The target was a tail assembly chaperone from Gammaproteobacteria, possibly a single domain of the full protein. Its binding site ran along a mostly helical surface and extended onto neighbouring strands. Against it lay a 66-residue minibinder, which presented two helices and the loop between them. All structures and binding effects described here were computed, and none was measured.

Target sequence: MAKTPKSKETQKASTTQEDSNTPEVPKPTKVSLLDVKAGSLVSEIRDDTVSFYHNGEEFEVDIRIKQLPFEVTDDLHKRMNNKEDVTFEWISKALVDDKGDRLFTEQQVRDTFVQAMGSAIFDKVWGLDNIKKAVEKEAAKKKKVS

Starting binder sequence: SEDDRLFERLFDAFLFRARDFFRTQRKSSQVGEMKQRMLDLIQLFIEVFPAHRGELEEARRWVEGQ

Co-folded model of the target and the binder:
């Protein structure tokens, strides 16, 4: 009788999750996600566009950056304060190609980046946004304690 | 204190970036946006490190004058 199929189908259709046994939901793969948290929250690689002014002209360059944690940047900052020049080293470690491999040696950065470009790129590598995140982290920490 | 040490590291980093930006990029079309980002960040510093408000207000005036 059409009833049976119909009623069952109607019930399934009414849930429509029709789904068909196909709740869209998912395979919840819960597993996968959390690897993301461990990896992607430290921001492995991002694309950005840097603008800089040099000799009367604005330039843009597209870059890929491997983002480093604040603790690493804090150590490098201390080295800079002790007169060690880590800026070019840092840029060379952070700029990567589409496979995540470093694109420039430190010497290439030293030899080929005009100062405005190097300054602008370094701001994306370790600059105001990184400082802001560190201050926000401290803000959250203080709210939790207070 | 530990809080003062953290402030000094973060604020030294901020000043280094700000001074370097204005030395190399003052005529950039990005100056207005960057100044606003710096001012917003100084305000956040004040909220998180109120004991250092005096230094931070001086930095705000310096950025505004750039």
């Amino acid at each position: 009788m059409a009833k049976t199929p119909k009623s069952k189908e109607t019930q399934k259709a009414s849930t429509t999750q029709e789904d068909s046994n196909t709740p869209e939901v998912p395979k919840p793969t819960k597993v996968s996600l959390l690897d993301v948290k461990a990896g992607s929250l430290v921001s492995e690689i991002r694309d950005d566009t840097v603008s800089f002014y040099h000799n009367g002209e604005e330039f843009e360059v597209d870059i890929r950056i491997k983002q480093l944690p604040f603790e690493v940047t804090d150590d490098l900052h201390k080295r800079m304060n002790n007169k060690e020049d880590v800026t070019f080293e840092w840029i060379s470690k952070a700029l990567v190609d589409d496979k995540g491999d470093r694109l420039f040696t430190e010497q290439q950065v030293r030899d080929t980046f005009v100062q405005a470009m190097g300054s602008a790129i370094f701001d994306k590598v370790w600059g105001l946004d990184n400082i802001k995140k560190a201050v926000e982290k401290e803000a959250a920490k203080k709210k939790k304690v207070s | 204190s530990e809080d003062d040490r953290l402030f000094e590291r973060l604020f030294d980093a901020f000043l280094f970036r700000a001074r370097d930006f204005f030395r190399t990029q003052r005529k950039s079309s990005q100056v207005g946006e960057m100044k606003q980002r710096m001012l917003d960040l100084i305000q956040l510093f004040i909220e998180v490190f109120p004991a250092h408000r005096g230094e931070l207000e001086e930095a705000r005036r310096w950025v505004e004058g750039q």

The binder's first helix lay along the target from Q115 to K142, its loop met the strand residues F52, Y53 and E58, and its second helix covered L128, I131 and V135. Below, residues numbered up to 49 are the binder's and higher numbers are the target's. Each step made a pair of replacements in the baseline, the best design up to that point.

The first step combined F16→E and D20→N in the first helix. F16 had no stable contact, whereas D20 hydrogen-bonded to the target's S119. When these entered the starting design, predicted binding declined. E16 only grazed M80, N20 lost the bond, and the binder shifted, parting A13 from W126 and T24 from Q115. A neutral amide was perhaps a poorer acceptor for the serine hydroxyl than a carboxylate.

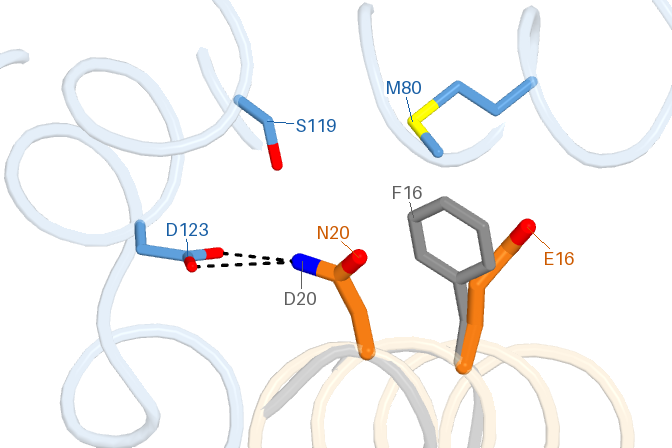
D20→N and F16→E near M80, S119 and D123, with the old binder laid onto the new pose; old side chains are gray, new ones orange and target residues blue. Each close-up shows one of several predicted models, with close polar atoms joined by dashes; a bond that most other predictions lack is treated as absent in the text.

K27→G and Q30→V altered the loop and the start of the second helix, where K27 rested on the target's Y53 and Q30 on S51. Their computed effect was to lower affinity. Both contacts vanished, as did the hydrogen bonds from S28 and S29 to E58. Glycine offered no side chain to lay against the tyrosine and may have loosened the loop.

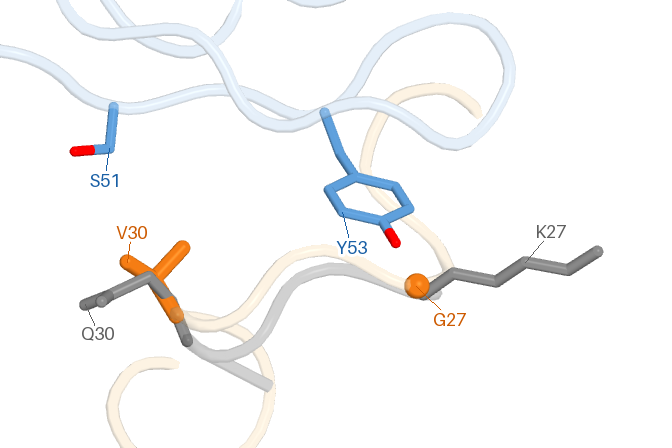
K27→G and Q30→V beside S51 and Y53.

The next step paired Q25→N with K27→G. Besides the contact of K27 with Y53, this involved Q25, which lay against F52 and hydrogen-bonded to the Y53 backbone. Modelling suggested that the binder lost affinity. N25 held no lasting contact, G27 scarcely reached Y53, and the bonds to E58 broke again, pointing to the shared glycine as a likely cause.

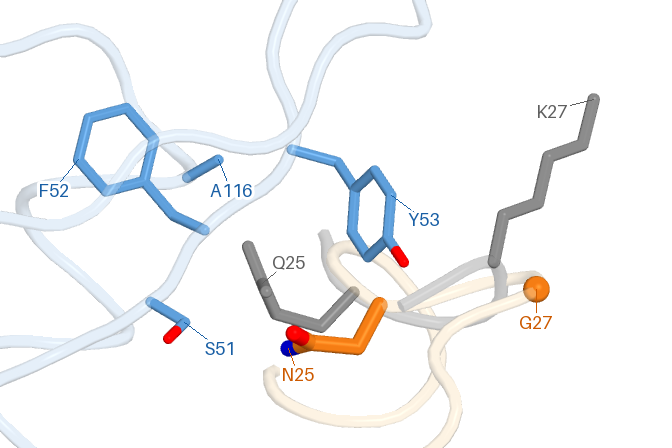
Q25→N and K27→G near S51, F52, Y53 and A116.

M38→K and L41→E lay in the second helix, where M38 covered the target's L128 and L41 touched I131 and K132. With these introduced, predicted binding fell sharply. The binder could not be placed with confidence, so no new contacts could be read. Burying charges against a hydrophobic patch was probably too costly.

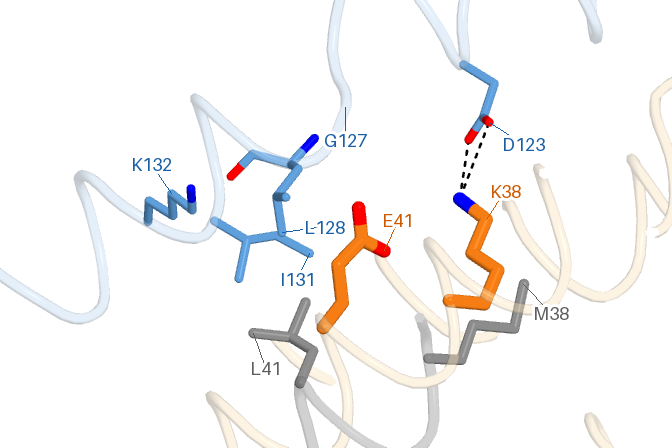
L41→E and M38→K with D123, G127, L128, I131 and K132.

F16→E and Q25→N were then tried together, replacing a residue without stable contacts and the glutamine that held F52 and Y53. In the calculations they raised affinity, and both were carried into a new baseline. N25 kept the glutamine's contacts and also engaged A116, through packing and a backbone hydrogen bond. E16 stayed free of the target, and R17 lost its bond to the S119 backbone. The shorter amide seemed to bridge strand and helix when K27 was present, although E16 may also have contributed.

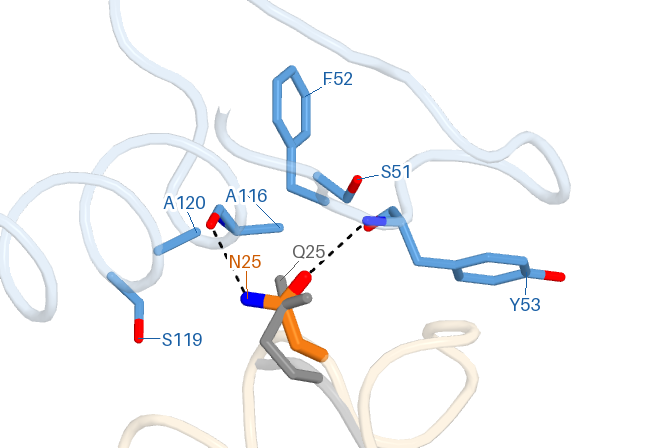
Q25→N among S51, F52, Y53, A116, S119 and A120.

D20→H and F21→Y changed the first helix where D20 bonded to the target's S119 and F21 brushed it. The model indicated that the binder lost much of its affinity. H20 only skimmed T87 and S119, Y21 made no stable contact, and N25 released F52 and Y53. Like asparagine, histidine apparently could not stand in for the carboxylate.

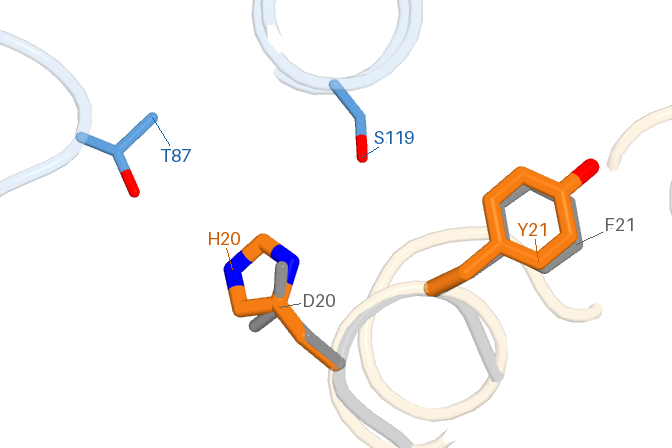
D20→H and F21→Y near T87 and S119, with the old binder overlaid.

F21→P and F45→I affected one aromatic residue in each helix, F21 at the edge of S119 and F45 on the target's I131 and V135. Once they were introduced, computed binding declined steeply. In a shifted pose, P21 met W126, I45 retained only V135, and D20 lost S119. Proline probably distorted the helix, while isoleucine lacked the reach of the ring.

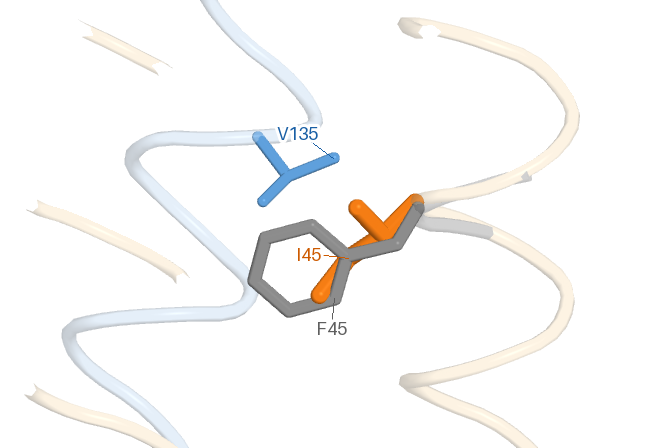
F45→I against V135, with the old binder overlaid.

R23→K and K27→G replaced an arginine hydrogen-bonded to the target's Q115 and the lysine on Y53. The predicted result was much lower affinity. Neither new residue held the target, and the binder moved, breaking the bonds from D20 and T24 to S119. Lysine may have been a poor substitute for the guanidinium group, but the glycine had already accompanied losses.

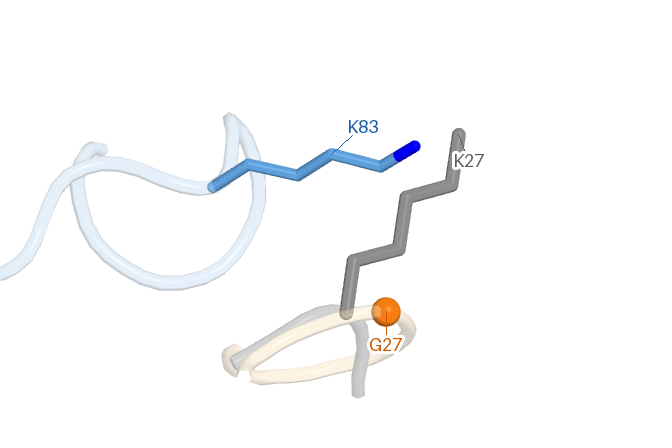
K27→G with the target's K83 and the old binder overlaid.

L6→I was combined with F45→I; L6 lay against the target's E138 and F45 against I131 and V135. According to the model, the binder lost considerable affinity. I6 still touched E138, but I45 again missed I131, and the pose shifted, separating L10 from A134. The repetition suggested that position 45 needed a larger side chain.

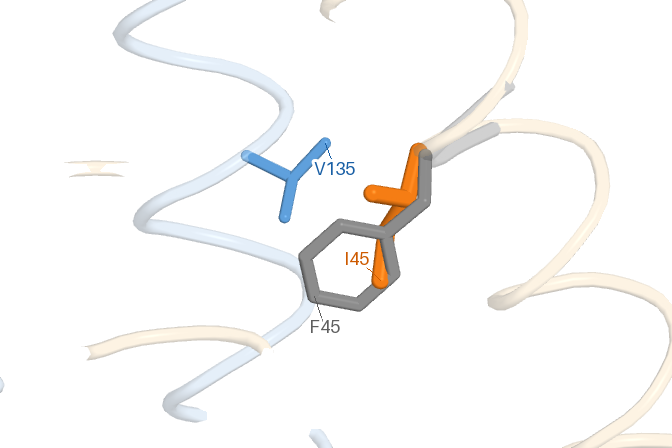
F45→I beside V135, with the old binder overlaid.

T24→S and M38→Q followed. T24 sat against the target's Q115, A116 and S119 and hydrogen-bonded to the last, while M38 covered L128. With this pair in the baseline, predicted binding dropped markedly. S24 bonded to Q115 but left S119, Q38 hardly met L128, and N25 lost F52 and A116. The threonine methyl may have seated the helix end, and a polar amide was likely a poor partner for leucine.

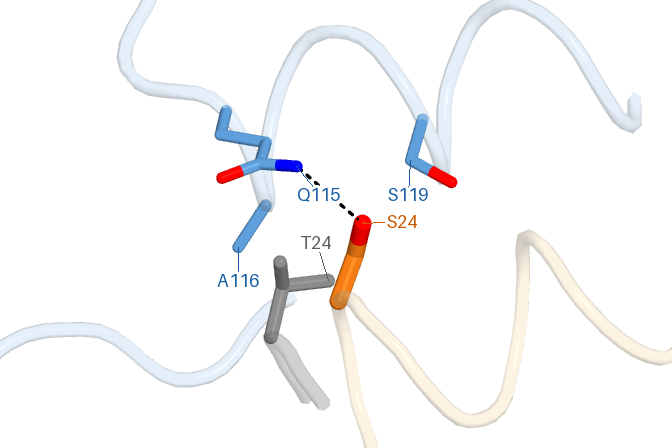
T24→S with Q115, A116 and S119.

K27→I and V48→I replaced the lysine on Y53 and a valine nestled among the target's V135, E138, A139 and K142. Their modelled effect was a large reduction in affinity. I27 did not hold Y53, I48 lost E138, and the binder shifted, with F14 gaining I131 but A13 leaving W126. A branched residue perhaps could not lie along the tyrosine as lysine had, and the extra carbon at position 48 may have crowded its niche.

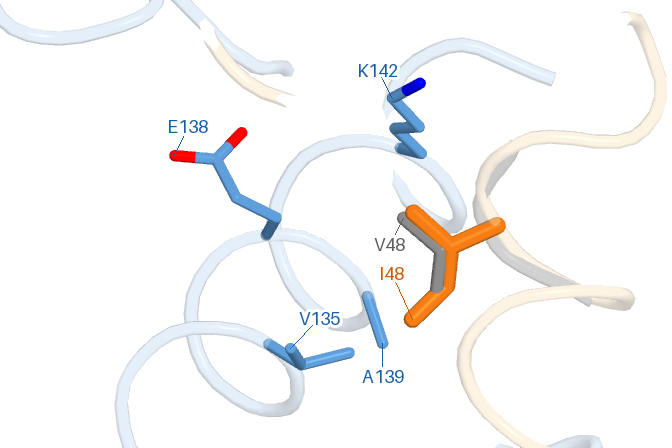
V48→I among V135, E138, A139 and K142, with the old binder overlaid.

R9→N and R17→L exchanged two arginines of the first helix. R9 grazed the target's N81, and R17 lay on F122 and G127. Modelling suggested a substantial loss of affinity. N9 had no stable partner, L17 traded F122 for W126, and the displaced binder lost contacts at D20 and T24. Leucine was possibly too short to reach F122.

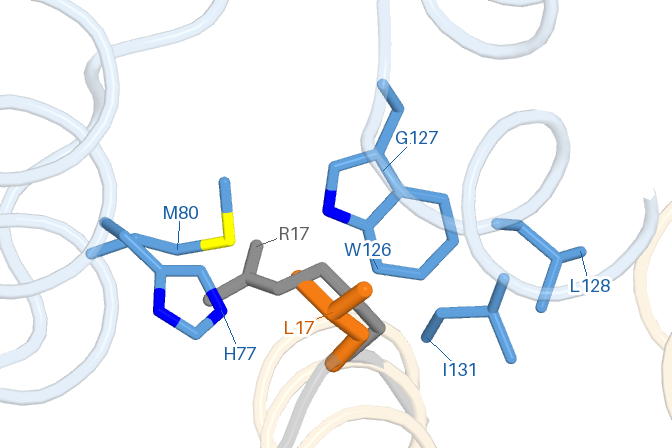
R17→L near H77, M80, W126, G127, L128 and I131, with the old binder overlaid.

R9→K and F14→I changed the arginine near N81 and the phenylalanine on the target's L128. When they were introduced, computed binding weakened greatly. Yet K9 settled against N81, I14 touched both L128 and I131, and R17 gained W126 and a salt bridge to D123. These gains left the decline unexplained, though the loss of hydrogen bonds from T24 to S119 and N25 to A116 may have outweighed them.

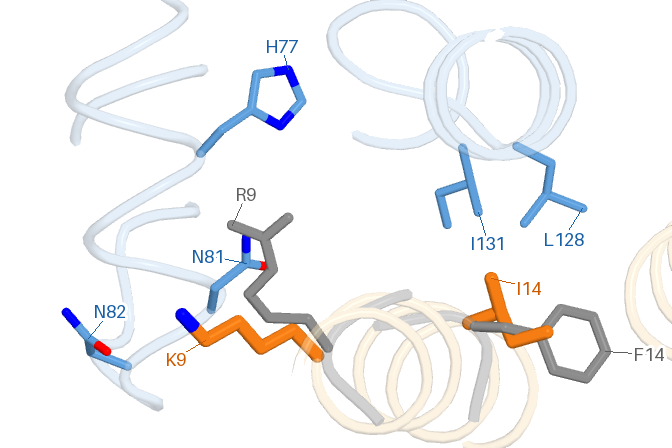
F14→I and R9→K with H77, N81, N82, L128 and I131.

S29→D and Q36→A involved a loop serine that bonded to the target's E58 through backbone and side chain, and a second-helix glutamine without stable contacts. The pair was predicted to lower affinity severely. Neither new residue engaged the target, and N25 released F52 and Y53, although R17 gained a salt bridge to D123. Aspartate was probably repelled by E58, drawing the loop off the strands.

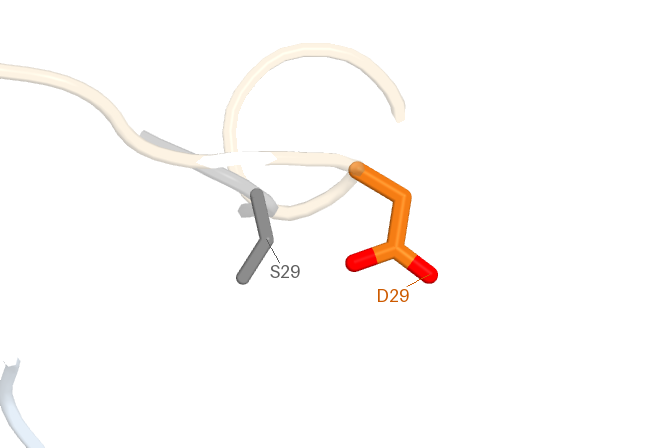
S29→D with the old binder overlaid and no target residue close enough to draw.

L6→D and Q30→S replaced the leucine on the target's E138 and a glutamine that now only brushed S51. In the model, the binder lost a great deal of affinity. It adopted a different pose, with D6 against E138 and S30 free of the target. Repulsion between the carboxylates was a plausible cause.

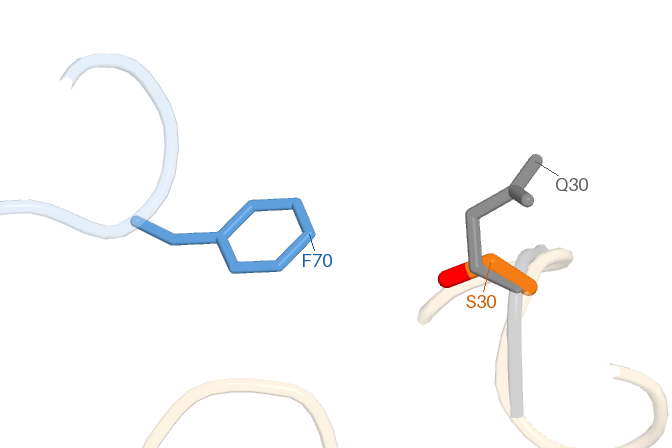
Q30→S with the target's F70 and the old binder overlaid.

R37→A and F49→L came next. R37 formed salt bridges with the target's D123 and D129 and lay on L128, while F49, just beyond the second helix, touched E138. On their introduction, predicted binding declined sharply. Neither A37 nor L49 kept a stable contact, and T24 and N25 lost part of their hold. Leaving the aspartates without a positive partner was likely expensive.

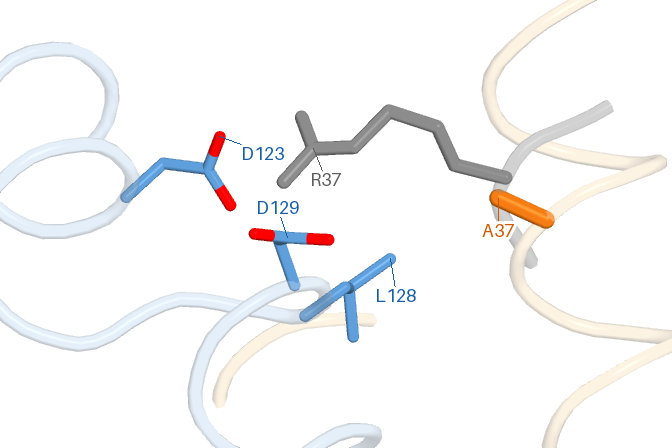
R37→A with D123, L128 and D129.

R17→D and Q30→R altered the arginine on the target's F122 and G127 and the glutamine near S51. Their computed effect was far lower affinity. D17 only skimmed G127, L128 and I131, R30 found no partner, and the binder slid, losing the bond from D20 to S119. A short acid probably suited neither the hydrophobic surface nor the nearby D123.

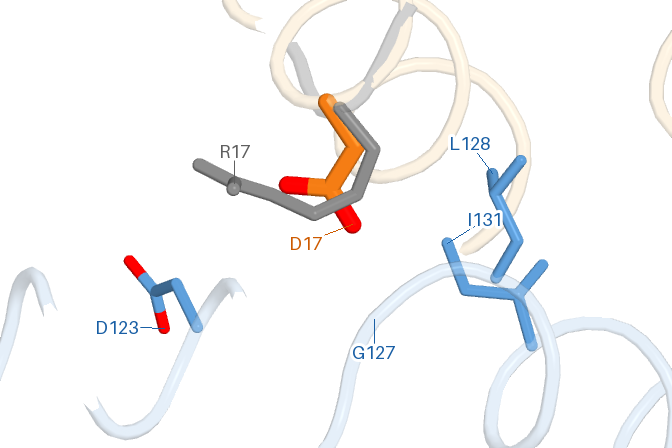
R17→D near D123, G127, L128 and I131, with the old binder overlaid.

R9→E and R17→K revisited the arginines beside the target's N81 and on F122 and G127. Modelling suggested that the binder gained affinity, and both replacements joined the baseline. E9 packed against N81 and hydrogen-bonded to it. K17 kept F122 and G127, added W126, and bonded to that residue's backbone. Unlike leucine or aspartate, lysine preserved a long, positive side chain, and glutamate could accept a bond from the asparagine amide. Either could have produced the gain.

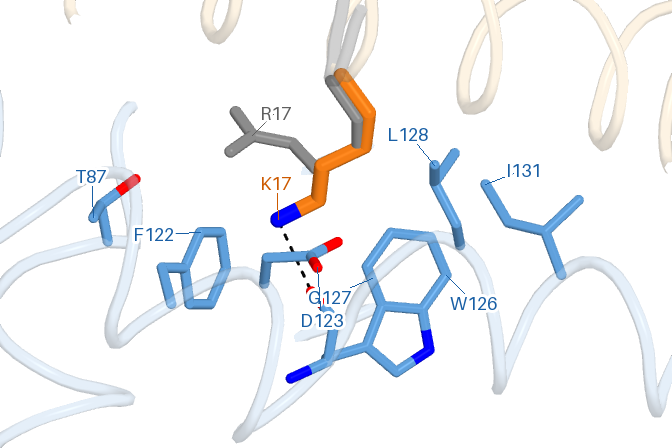
R17→K among T87, F122, D123, W126, G127, L128 and I131.

R37→Q and M38→I replaced the arginine bridging the target's D123 and D129 and the methionine on L128. When these entered the baseline, predicted binding fell steeply. Q37 touched D123 without a salt bridge, and I38 scarcely reached L128. The pose shifted, bringing F14 and K17 onto I131 but taking E9 off N81. The new packing apparently could not compensate for the lost charge and methionine's flexible reach.

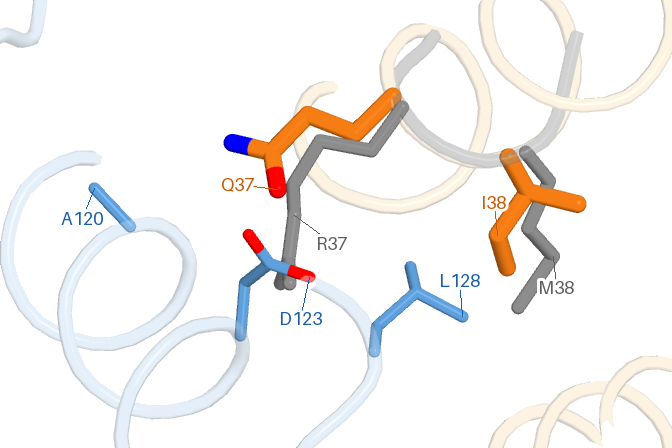
R37→Q and M38→I near A120, D123 and L128, with the old binder overlaid.

The best design therefore carried R9→E, F16→E, R17→K and Q25→N. It was predicted to bind far better than the starting design, with a confidently modelled interface.

Final binder sequence: SEDDRLFEELFDAFLEKARDFFRTNRKSSQVGEMKQRMLDLIQLFIEVFPAHRGELEEARRWVEGQ

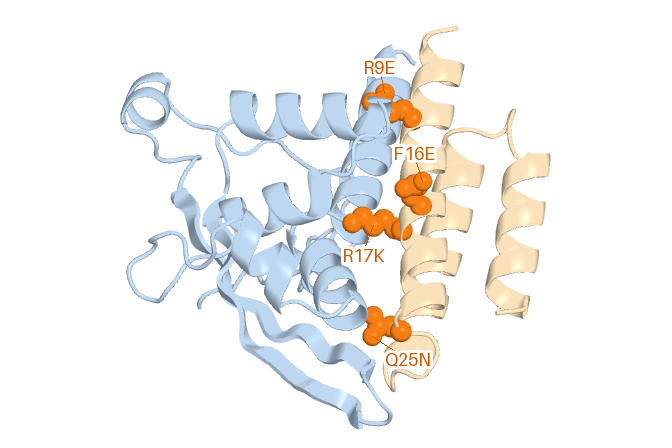
The final complex, with the target pale blue, the binder pale orange and side chains that differ from the start as orange spheres.

Because replacements came in pairs, the preferences at single positions remained inferences. The predictions favoured a hydrophobic face over the target's L128, I131 and V135, built from F14, M38, L41, F45 and a compact V48, with R37 pairing with D123 and D129. Along the first helix they favoured glutamate at 9 for N81, lysine at 17 for F122 and W126, and D20, R23 and T24 for hydrogen bonds to Q115 and S119. In the loop they favoured N25 between F52 and A116, a long side chain at 27 on Y53, and serines facing E58. They disfavoured polar or charged residues at 38 and 41, isoleucine in place of the aromatic rings at 14 and 45, glycine at 27, proline within the first helix, loss of the positive charge at 17 or 37, and new acids beside the target's E58 or E138.